Shaping an antibody Fv against ICEBs1 excisionase

The binder covers a patch of ICEBs1 excisionase, from Bacillota, where a loop bearing tyrosine and isoleucine side chains runs between helices that carry charged residues. All structures and binding changes described here come from computation, not from measurement.

Target sequence: MNAKTDDVFVRSAELQEMLGVKRTKAFLIIKQLNKELADKGYITIRGRVPRKYFYERLGIVGAKA

Starting design: VH: QVQLVQSGAEVKKPGSSVKVSCKASGGSISDFIVSWVRQAPGQGLEWMGWILPRYGVINYAQKFQGRVIITADESSNTAYMELNSLKSEDTAVYYCAKERVIYNAYGYLTKDIPLDIWGQGTMVTVSS VL: DIVLTQTPLSLPVSLGDQASISCRSSQSLQDSNGNDYLHWYLQKPGQSPKLLIYKASNRFSGVPDRFSGSGSGTDFTLKISRVEAEDLGVYFCSQSLTPSSVTFGAGTKLELK

Computed backbone of the complex, before any changes:
Amino acid sequence: MNAKTDDVFVRSAELQEMLGVKRTKAFLIIKQLNKELADKGYITIRGRVPRKYFYERLGIVGAKA
Amino acid sequence: QVQLVQSGAEVKKPGSSVKVSCKASGGSISDFIVSWVRQAPGQGLEWMGWILPRYGVINYAQKFQGRVIITADESSNTAYMELNSLKSEDTAVYYCAKERVIYNAYGYLTKDIPLDIWGQGTMVTVSS
Amino acid sequence: DIVLTQTPLSLPVSLGDQASISCRSSQSLQDSNGNDYLHWYLQKPGQSPKLLIYKASNRFSGVPDRFSGSGSGTDFTLKISRVEAEDLGVYFCSQSLTPSSVTFGAGTKLELK
């Protein structure tokens, strides 16, 4: 059965606000994260990325100076 | 338990199109992948593509890209496969089949059980 | 494209025999978690294919325990411990390593001698 989709995904608008980036950059970030998940065998949805994956990757990226 | 019932056999002329339906019962078509697989007479199985209707996610096999259109109508609980520009080589039985998807604890969407329920098949014959 | 090669293409048996069917993949079907995305189907004459084994070794619901799957990476085997008349037909292996690509082996026909 499906989980609630809106609670589990980050979309472009939310990502722009959280990271202070413009739409084009936000789209590229979502596309890259979805490519990483697809390479791991997961089904991805254009324009949104799982919230937990976004936070995991944000923390890793943010930790690297 | 989900069941898939397909439309009846079709005889088509080269250059025409065919649209095969796949009606689900015992579950919502929005909740699983519907895959399309064909089998030419005496031949093996050939995957054509799939749809996950809840999110509008569609994937086509490269061989059929540009000729196949896979859709779903959630109100009738029915998926469709349309194959255009038919040739005699397209004579085959066309199957729809279900794949179970699941969210894991992190919200990652993955295939769980592949092609577990199949429709009865639809024979499409392309001849002059 | 991932190519699956089944051997043998025809397997004549007597009822009660053990049968063994091989599927080899042109590249590894194992993900980073160790799951192998190789599946086995049986198509009886005049019928749709039916799932037997998924992810190399998991028996699908309702499949008799005389069917077993094994192997990993590129080499996989389906075994039938004691062939029954209802087991006759064509066996296909299939891979679904990525969600956007599915391929099938050419099939192995299990038939009476």
């Amino acid at each position: 059965m499906n989980a609630k989709t809106d609670d589990v995904f980050v979309r472009s608008a939310e990502l722009q606000e959280m990271l202070g980036v413009k739409r084009t950059k936000a789209f590229l970030i979502i596309k890259q994260l979805n490519k990483e998940l697809a390479d791991k065998g997961y089904i991805t949805i254009r324009g949104r990325v799982p919230r937990k994956y976004f936070y995991e990757r944000l923390g890793i990226v943010g930790a690297k100076a | 338990q989900v069941q898939l019932v397909q439309s009846g056999a079709e005889v088509k002329k080269p250059g025409s199109s065919v649209k095969v339906s796949c009606k689900a019962s015992g579950g919502s078509i929005s909740d699983f992948i519907v895959s399309w697989v064909r089998q030419a007479p005496g031949q093996g199985l050939e995957w054509m593509g799939w749809i996950l209707p809840r999110y509008g996610v569609i994937n086509y096999a490269q061989k059929f890209q540009g000729r196949v259109i896979i859709t779903a109508d959630e109100s009738s609980n029915t998926a469709y496969m349309e194959l255009n520009s038919l040739k005699s080589e397209d004579t085959a039985v066309y199957y729809c089949a279900k794949e179970r998807v699941i969210y894991n604890a992190y919200g990652y969407l993955t295939k769980d059980i592949p092609l577990d329920i199949w429709g009865q098949g639809t024979m499409v014959t392309v001849s002059s | 494209d991932i190519v699956l090669t089944q051997t043998p293409l025809s397997l004549p048996v007597s009822l009660g025999d053990q049968a063994s069917i091989s599927c080899r993949s042109s590249q590894s079907l194992q993900d980073s978690n160790g799951n192998d995305y190789l599946h086995w189907y049986l198509q009886k004459p005049g019928q749709s294919p039916k799932l037997l084994i998924y992810k190399a070794s998991n028996r699908f619901s309702g499949v008799p325990d005389r069917f077993s799957g094994s192997g990993s990476g590129t080499d996989f085997t389906l075994k039938i411990s004691r062939v029954e008349a209802e087991d006759l037909g064509v066996y296909f292996c299939s891979q679904s390593l990525t969600p956007s690509s599915v391929t099938f082996g050419a099939g192995t026909k299990l038939e009476l001698k």

Binder residues carry the prefix H: for the heavy chain or L: for the light chain, and target residues have no prefix. Numbering is sequential along each chain rather than following an antibody scheme.

At the start, H:L109 in CDR-H3 lies against I43, and their backbones share a hydrogen bond. H:W50 and L:P99 also meet I43, while H:Y55 and H:V57 cover I45. H:Y108 sits among L37, Y42, P50 and Y53 and hydrogen-bonds to E56. Each new design is built from and compared with the working design, meaning the best so far.

1. Problem: What do H:R54K and H:L109F do to the starting design? Solution: Predicted affinity is about unchanged, so neither is kept. H:F109 preserves the backbone bond and packing with I43 and also reaches I45, while H:K54 gives up a faint contact with N2. Elsewhere, H:Y108 gains a hydrogen bond to the Y53 backbone but leaves L37, and H:Y103 leaves F9. These gains and losses may cancel.

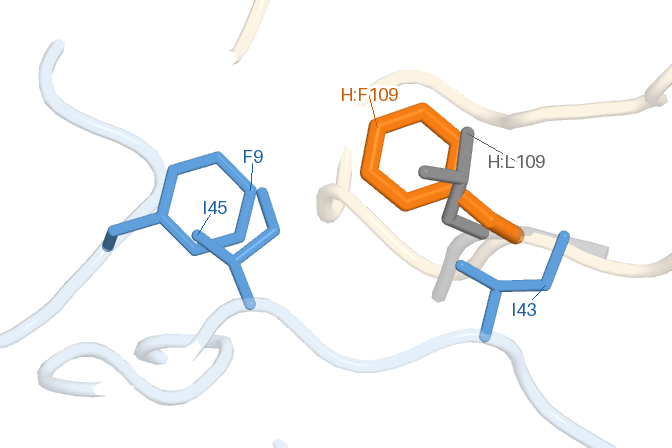
H:L109F is shown with F9, I43 and I45, with the old side chain gray, the new one orange and target residues blue. Here and below, any dashes link polar atoms that lie close in one sampled model; some don't hold up in repeat predictions, and the text doesn't count them.

2. Problem: How does a design with H:N104I and L:P99F fare? Solution: It is predicted to bind worse and is dropped. H:N104 only grazes Y42, whereas L:P99 in CDR-L3 rests on G41 and I43. Phenylalanine may be too bulky there, but the new complex cannot be placed reliably, so the cause is uncertain.

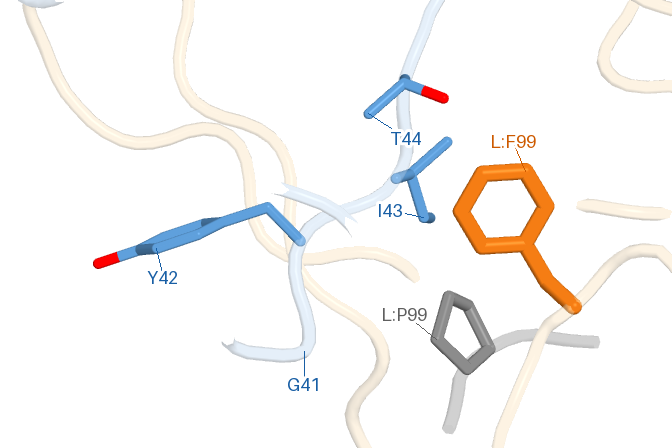
L:P99F is shown with G41, Y42, I43 and T44.

3. Problem: What follows from H:Y106L, H:G107Y, H:T110A and L:P99V? Solution: The design performs about the same in silico and is not adopted. H:L106 loses most of the tyrosine's contact with K52, and L:V99 holds I43 but not G41. In exchange, H:Y107 reaches V8 and H:A110 settles against Y42, which may offset those losses.

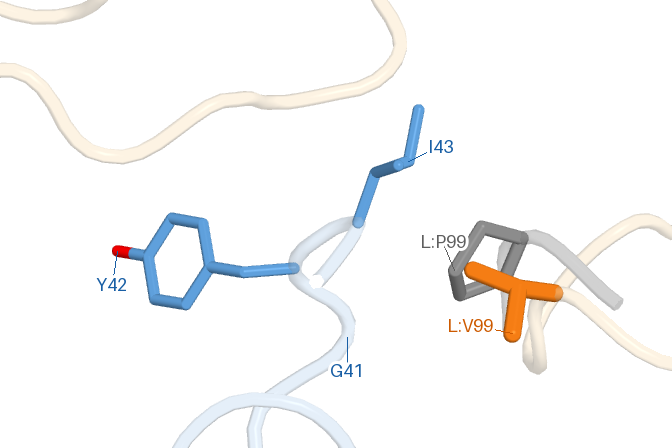
L:P99V appears beside G41, Y42 and I43.

4. Problem: What happens with H:Y106W and H:G107Y, both in CDR-H3? Solution: Predicted affinity stays roughly level, and the working design stands. Tryptophan lies against K52 as tyrosine does, and H:Y107 again meets V8, where glycine only brushes P50. The contacts do not explain why the added packing brings no gain.

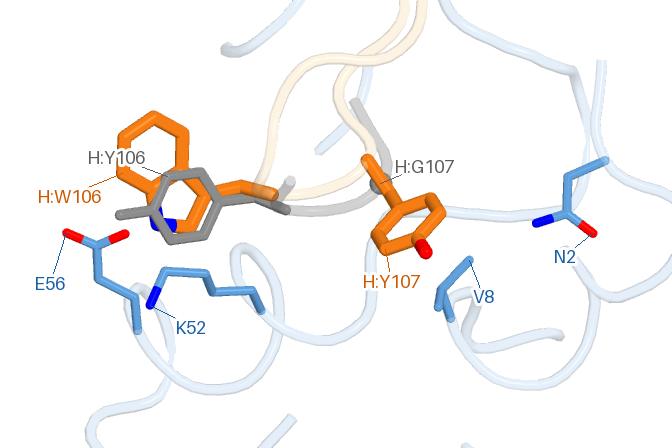
H:G107Y and H:Y106W are drawn with N2, V8, K52 and E56.

5. Problem: How do H:Y55F, H:I58T, H:Y106R and L:P99D affect the complex? Solution: They are predicted to destabilize it and are discarded. H:I58 has no lasting target contact and H:Y55 covers T5 and I45, but the new contacts are unresolved. Plausible liabilities are a positive H:R106 beside the positive K52 and a charged L:D99 against the nonpolar I43.

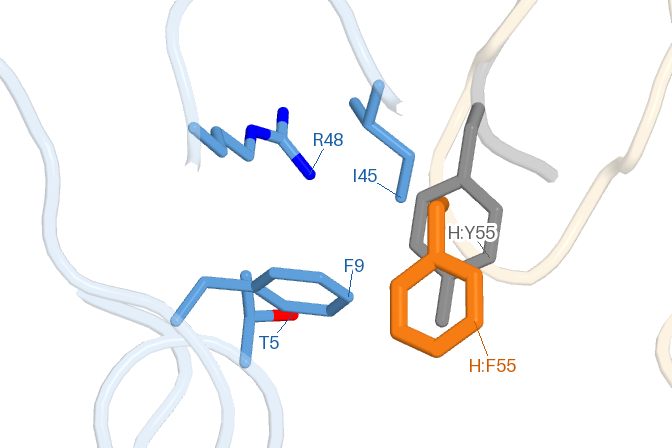
H:Y55F is shown with T5, F9, I45 and R48.

6. Problem: What is the effect of H:W50V and H:R54Q in CDR-H2? Solution: The design underperforms in silico and is set aside. H:W50 lies on I43, while H:R54 hardly reaches N2. Shrinking tryptophan to valine could uncover part of I43, though no dependable structure emerges to confirm this.

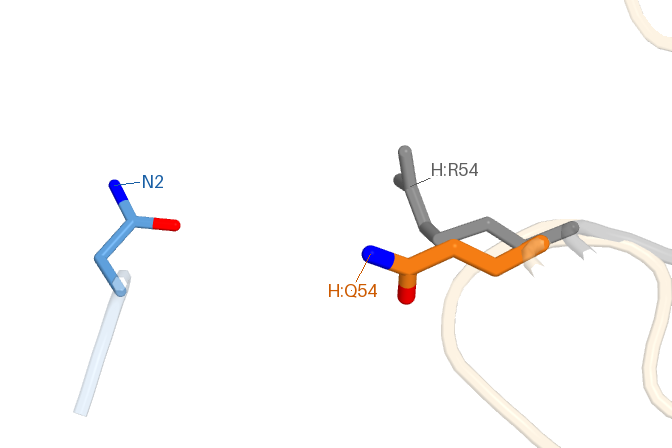
H:R54Q appears with N2.

7. Problem: What comes of H:V101I and H:T110R in CDR-H3? Solution: Predicted affinity rises, and this becomes the working design. H:T110 only skims Y42 and I43, but the longer arginine lies along G41 and Y42 and hydrogen-bonds to the K40 backbone. K40 ends a helix, where free carbonyls generally suit a positive donor. H:I101 stays at the fringe of I43, so arginine seems the likelier contributor. H:Y108 also gains K52 packing and a bond to the Y53 backbone, while H:Y103 leaves F9.

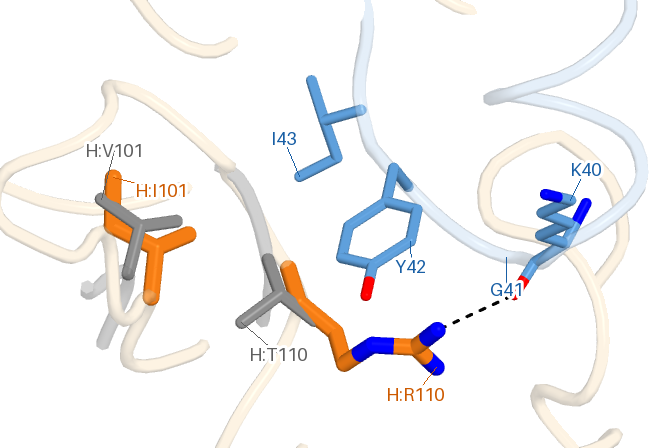
H:T110R and H:V101I are shown with K40, G41, Y42 and I43.

8. Problem: Where do H:Y106K, H:L109F, H:R110Y and L:P99R lead? Solution: The design is far less likely to bind, by the model, and is rejected. Its placement is uncertain, but tyrosine may forfeit the arginine's bond to K40, H:K106 may repel K52, and L:R99 would bring charge to I43. H:L109F appears tolerated in design 1, making it a weaker suspect.

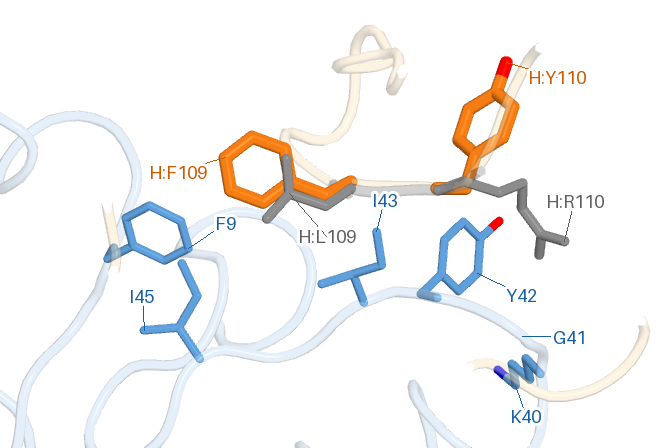
H:L109F and H:R110Y are drawn with F9, K40, G41, Y42, I43 and I45.

9. Problem: What do H:I33T and H:A105L change? Solution: Predicted affinity falls sharply, so neither is kept. H:I33 in CDR-H1 only grazes I43, and H:A105 in CDR-H3 now only grazes V8. Such light contacts do not explain the loss, and the new complex is poorly defined. These residues may help shape the binding loops.

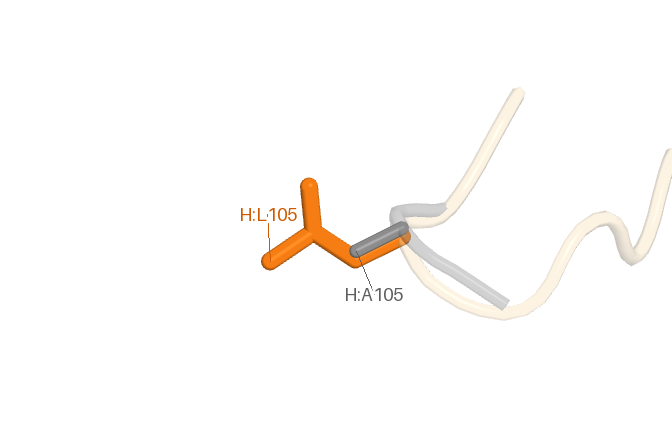
H:A105L is shown with no target residue near enough to draw.

10. Problem: How does the reversion H:R110T fare alongside L:N33R? Solution: The pair is predicted to bind worse, and H:R110 stays. Threonine holds Y42 but loses G41 and the K40 backbone bond, and H:Y108 slips off K52. L:R33 in CDR-L1 adds only glancing contacts with K40, G41 and Y42. Since H:I101 remains, this supports a role for arginine in design 7, although L:N33R could carry its own cost.

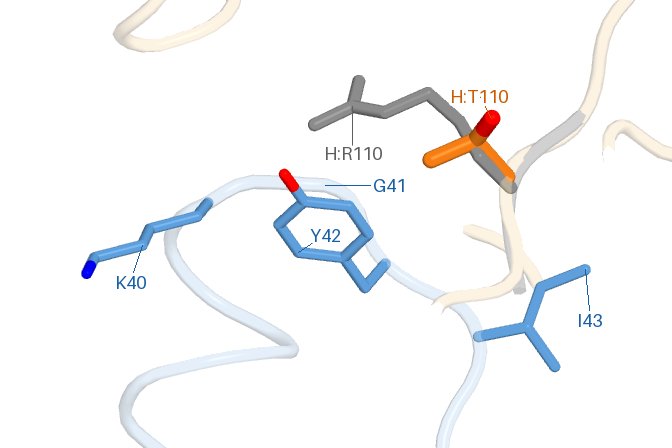
H:R110T appears beside K40, G41, Y42 and I43.

11. Problem: What results from H:Y55F, H:I101V, H:G107R and H:L109S? Solution: They are predicted to destabilize the complex greatly and are dropped. No trustworthy arrangement emerges. Serine is probably too small and polar to replace leucine against I43 and I45, and H:R107 would put a charge near the nonpolar V8, F9 and P50.

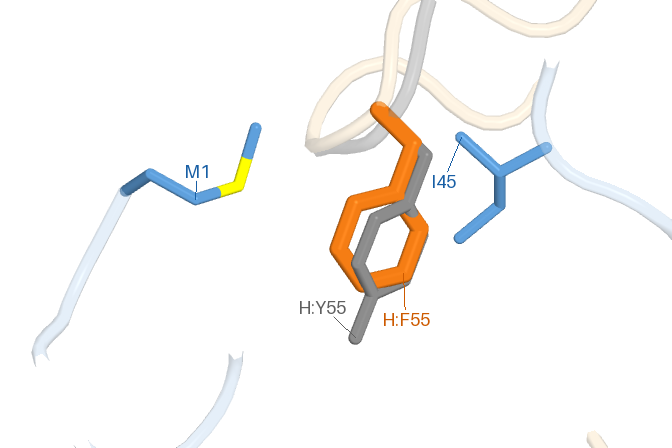
H:Y55F is shown with M1 and I45, with the variant overlaid on the working design's pose.

12. Problem: What happens with H:A105V, H:L109V, H:R110M and L:P99M? Solution: The design underperforms in silico and is not kept. H:V105 still barely reaches V8. H:V109 retains its I43 contacts but loses I45, H:M110 keeps only Y42, and L:M99 trades G41 for T44. The binder shifts, bringing H:K111 onto I43 and letting L:S32 and L:N33 hydrogen-bond to the D39 and K40 backbones, respectively. These additions apparently fail to repay the losses.

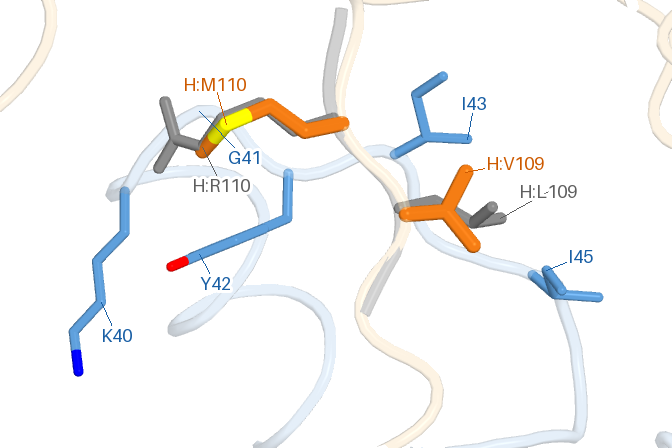
H:R110M and H:L109V are drawn with K40, G41, Y42, I43 and I45.

13. Problem: How do the neighboring substitutions H:L109H and H:R110V perform? Solution: The design is predicted to bind much worse and is discarded. The original pair spans the target surface from K40 to I45. Histidine may be too polar for the isoleucines, and valine has no side-chain donor for K40, but without a reliable structure these explanations remain inferences.

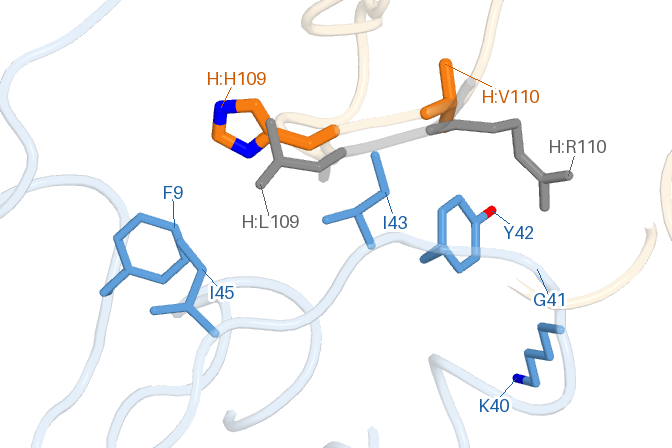
H:L109H and H:R110V appear with F9, K40, G41, Y42, I43 and I45.

14. Problem: What is the effect of H:I33R, H:G107D, H:Y108G and H:R110S? Solution: Predicted affinity falls steeply, and the working design stands. Glycine removes the ring that fits among L37, Y42, P50, K52 and Y53, probably a major cost. The other substitutions add charges near nonpolar residues and shorten the reach toward K40. The binding geometry is unresolved, and no single cause is isolated.

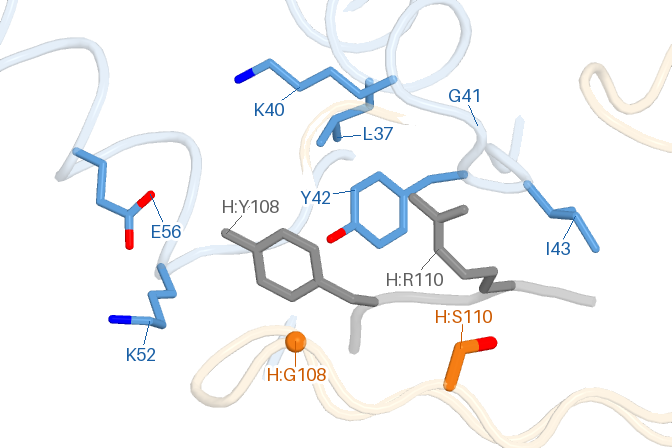
H:Y108G and H:R110S are overlaid on the working design's pose with L37, K40, G41, Y42, I43, K52 and E56.

15. Problem: What comes of H:Y55L, H:R110T, L:T98D and L:S100L? Solution: By the model, the design is much less likely to bind, so it is set aside. Neither light-chain position has a lasting contact beforehand, and the new contacts are uncertain. Losing the ring over I45 and the arginine at K40 may both matter, and L:D98 might repel D39.

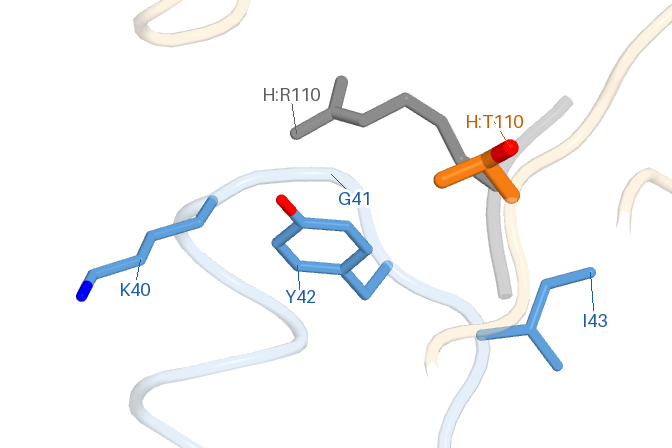
H:R110T is shown with K40, G41, Y42 and I43.

16. Problem: How does a design with H:Y106E and H:L109Y fare? Solution: It outperforms the working design in silico and replaces it. Glutamate keeps the packing against K52 and adds a salt bridge. H:Y109 preserves the I43 backbone bond and I45 contact, trading packing on I43 for F9, while H:I101 closes onto I43. Charge pairing and wider nonpolar coverage may both help, but their shares cannot be separated.

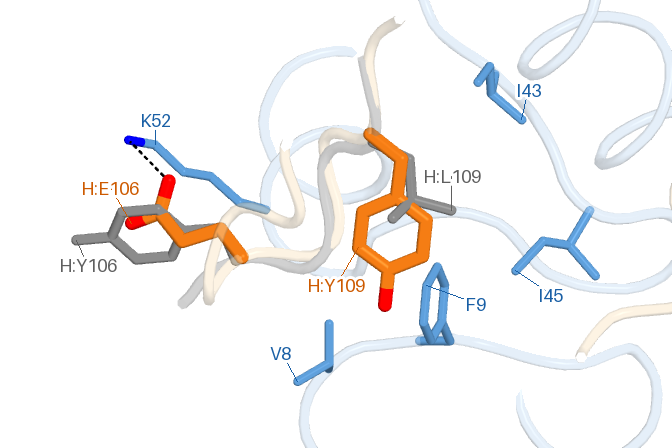
H:L109Y and H:Y106E are drawn with V8, F9, I43, I45 and K52.

17. Problem: What do H:Y55F, L:D31M, L:N33D and L:T98R do to the complex? Solution: They are predicted to stabilize it, and all are carried forward. L:M31 lies across K40, G41 and Y42, where aspartate has no lasting contact. L:R98 turns a faint touch on A38 and D39 into packing and a hydrogen bond with the D39 backbone. H:F55 stays on I45, and L:D33 remains unengaged. Nearby, L:S32 hydrogen-bonds to Y42 and the K40 backbone, and L:P99 gains Y42. The broader light-chain contact seems to outweigh H:R110 losing its K40 bond and H:Y108 leaving P50.

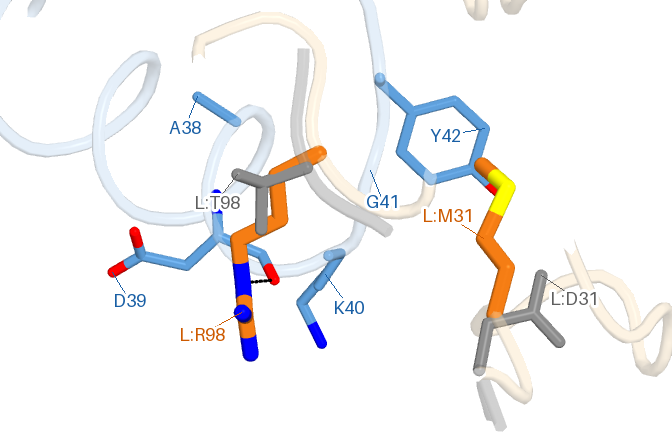
L:T98R and L:D31M appear with A38, D39, K40, G41 and Y42.

Design 17 is the best overall. It is predicted to bind far better than the start, with a confidently modelled interface, and carries H:Y55F, H:V101I, H:Y106E, H:L109Y, H:T110R, L:D31M, L:N33D and L:T98R.

Final design: VH: QVQLVQSGAEVKKPGSSVKVSCKASGGSISDFIVSWVRQAPGQGLEWMGWILPRFGVINYAQKFQGRVIITADESSNTAYMELNSLKSEDTAVYYCAKERIIYNAEGYYRKDIPLDIWGQGTMVTVSS VL: DIVLTQTPLSLPVSLGDQASISCRSSQSLQMSDGNDYLHWYLQKPGQSPKLLIYKASNRFSGVPDRFSGSGSGTDFTLKISRVEAEDLGVYFCSQSLRPSSVTFGAGTKLELK

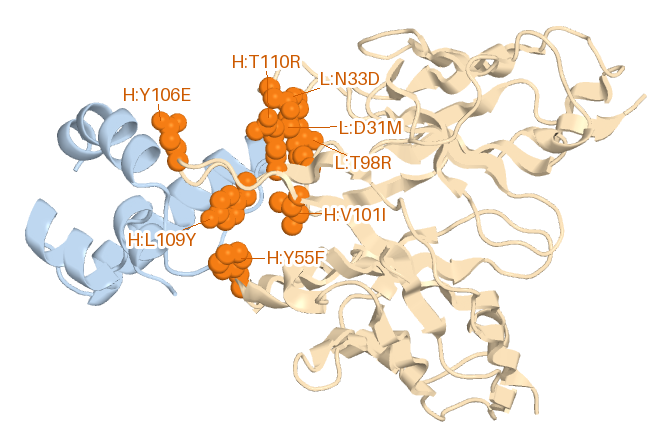
The whole final complex shows the target in pale blue, the binder in pale orange and side chains that differ from the start as orange spheres.

The predictions favor a binder that surrounds I43 and I45 with nonpolar side chains, here H:W50, H:F55, H:V57, H:I101 and a compact L:P99. In CDR-H3, they favor the ring of H:Y108 among L37, Y42, K52 and Y53, and a large, mostly nonpolar residue such as H:Y109, which meets F9 while its backbone pairs with I43.

Around that core, the preferred pattern is an acidic H:E106 facing K52, a long H:R110 along Y42, and light-chain contact from D39 to Y42 through the flexible, nonpolar L:M31 and the hydrogen-bonding L:S32 and L:R98.

The predictions argue against positive charge at H:106, charge at H:107, bulky or charged residues at L:99, small or markedly polar residues at H:109, and trimming H:W50, H:Y108 or H:R110. Because every design changes several residues at once, these preferences are inferred from combinations and are not established for any substitution alone.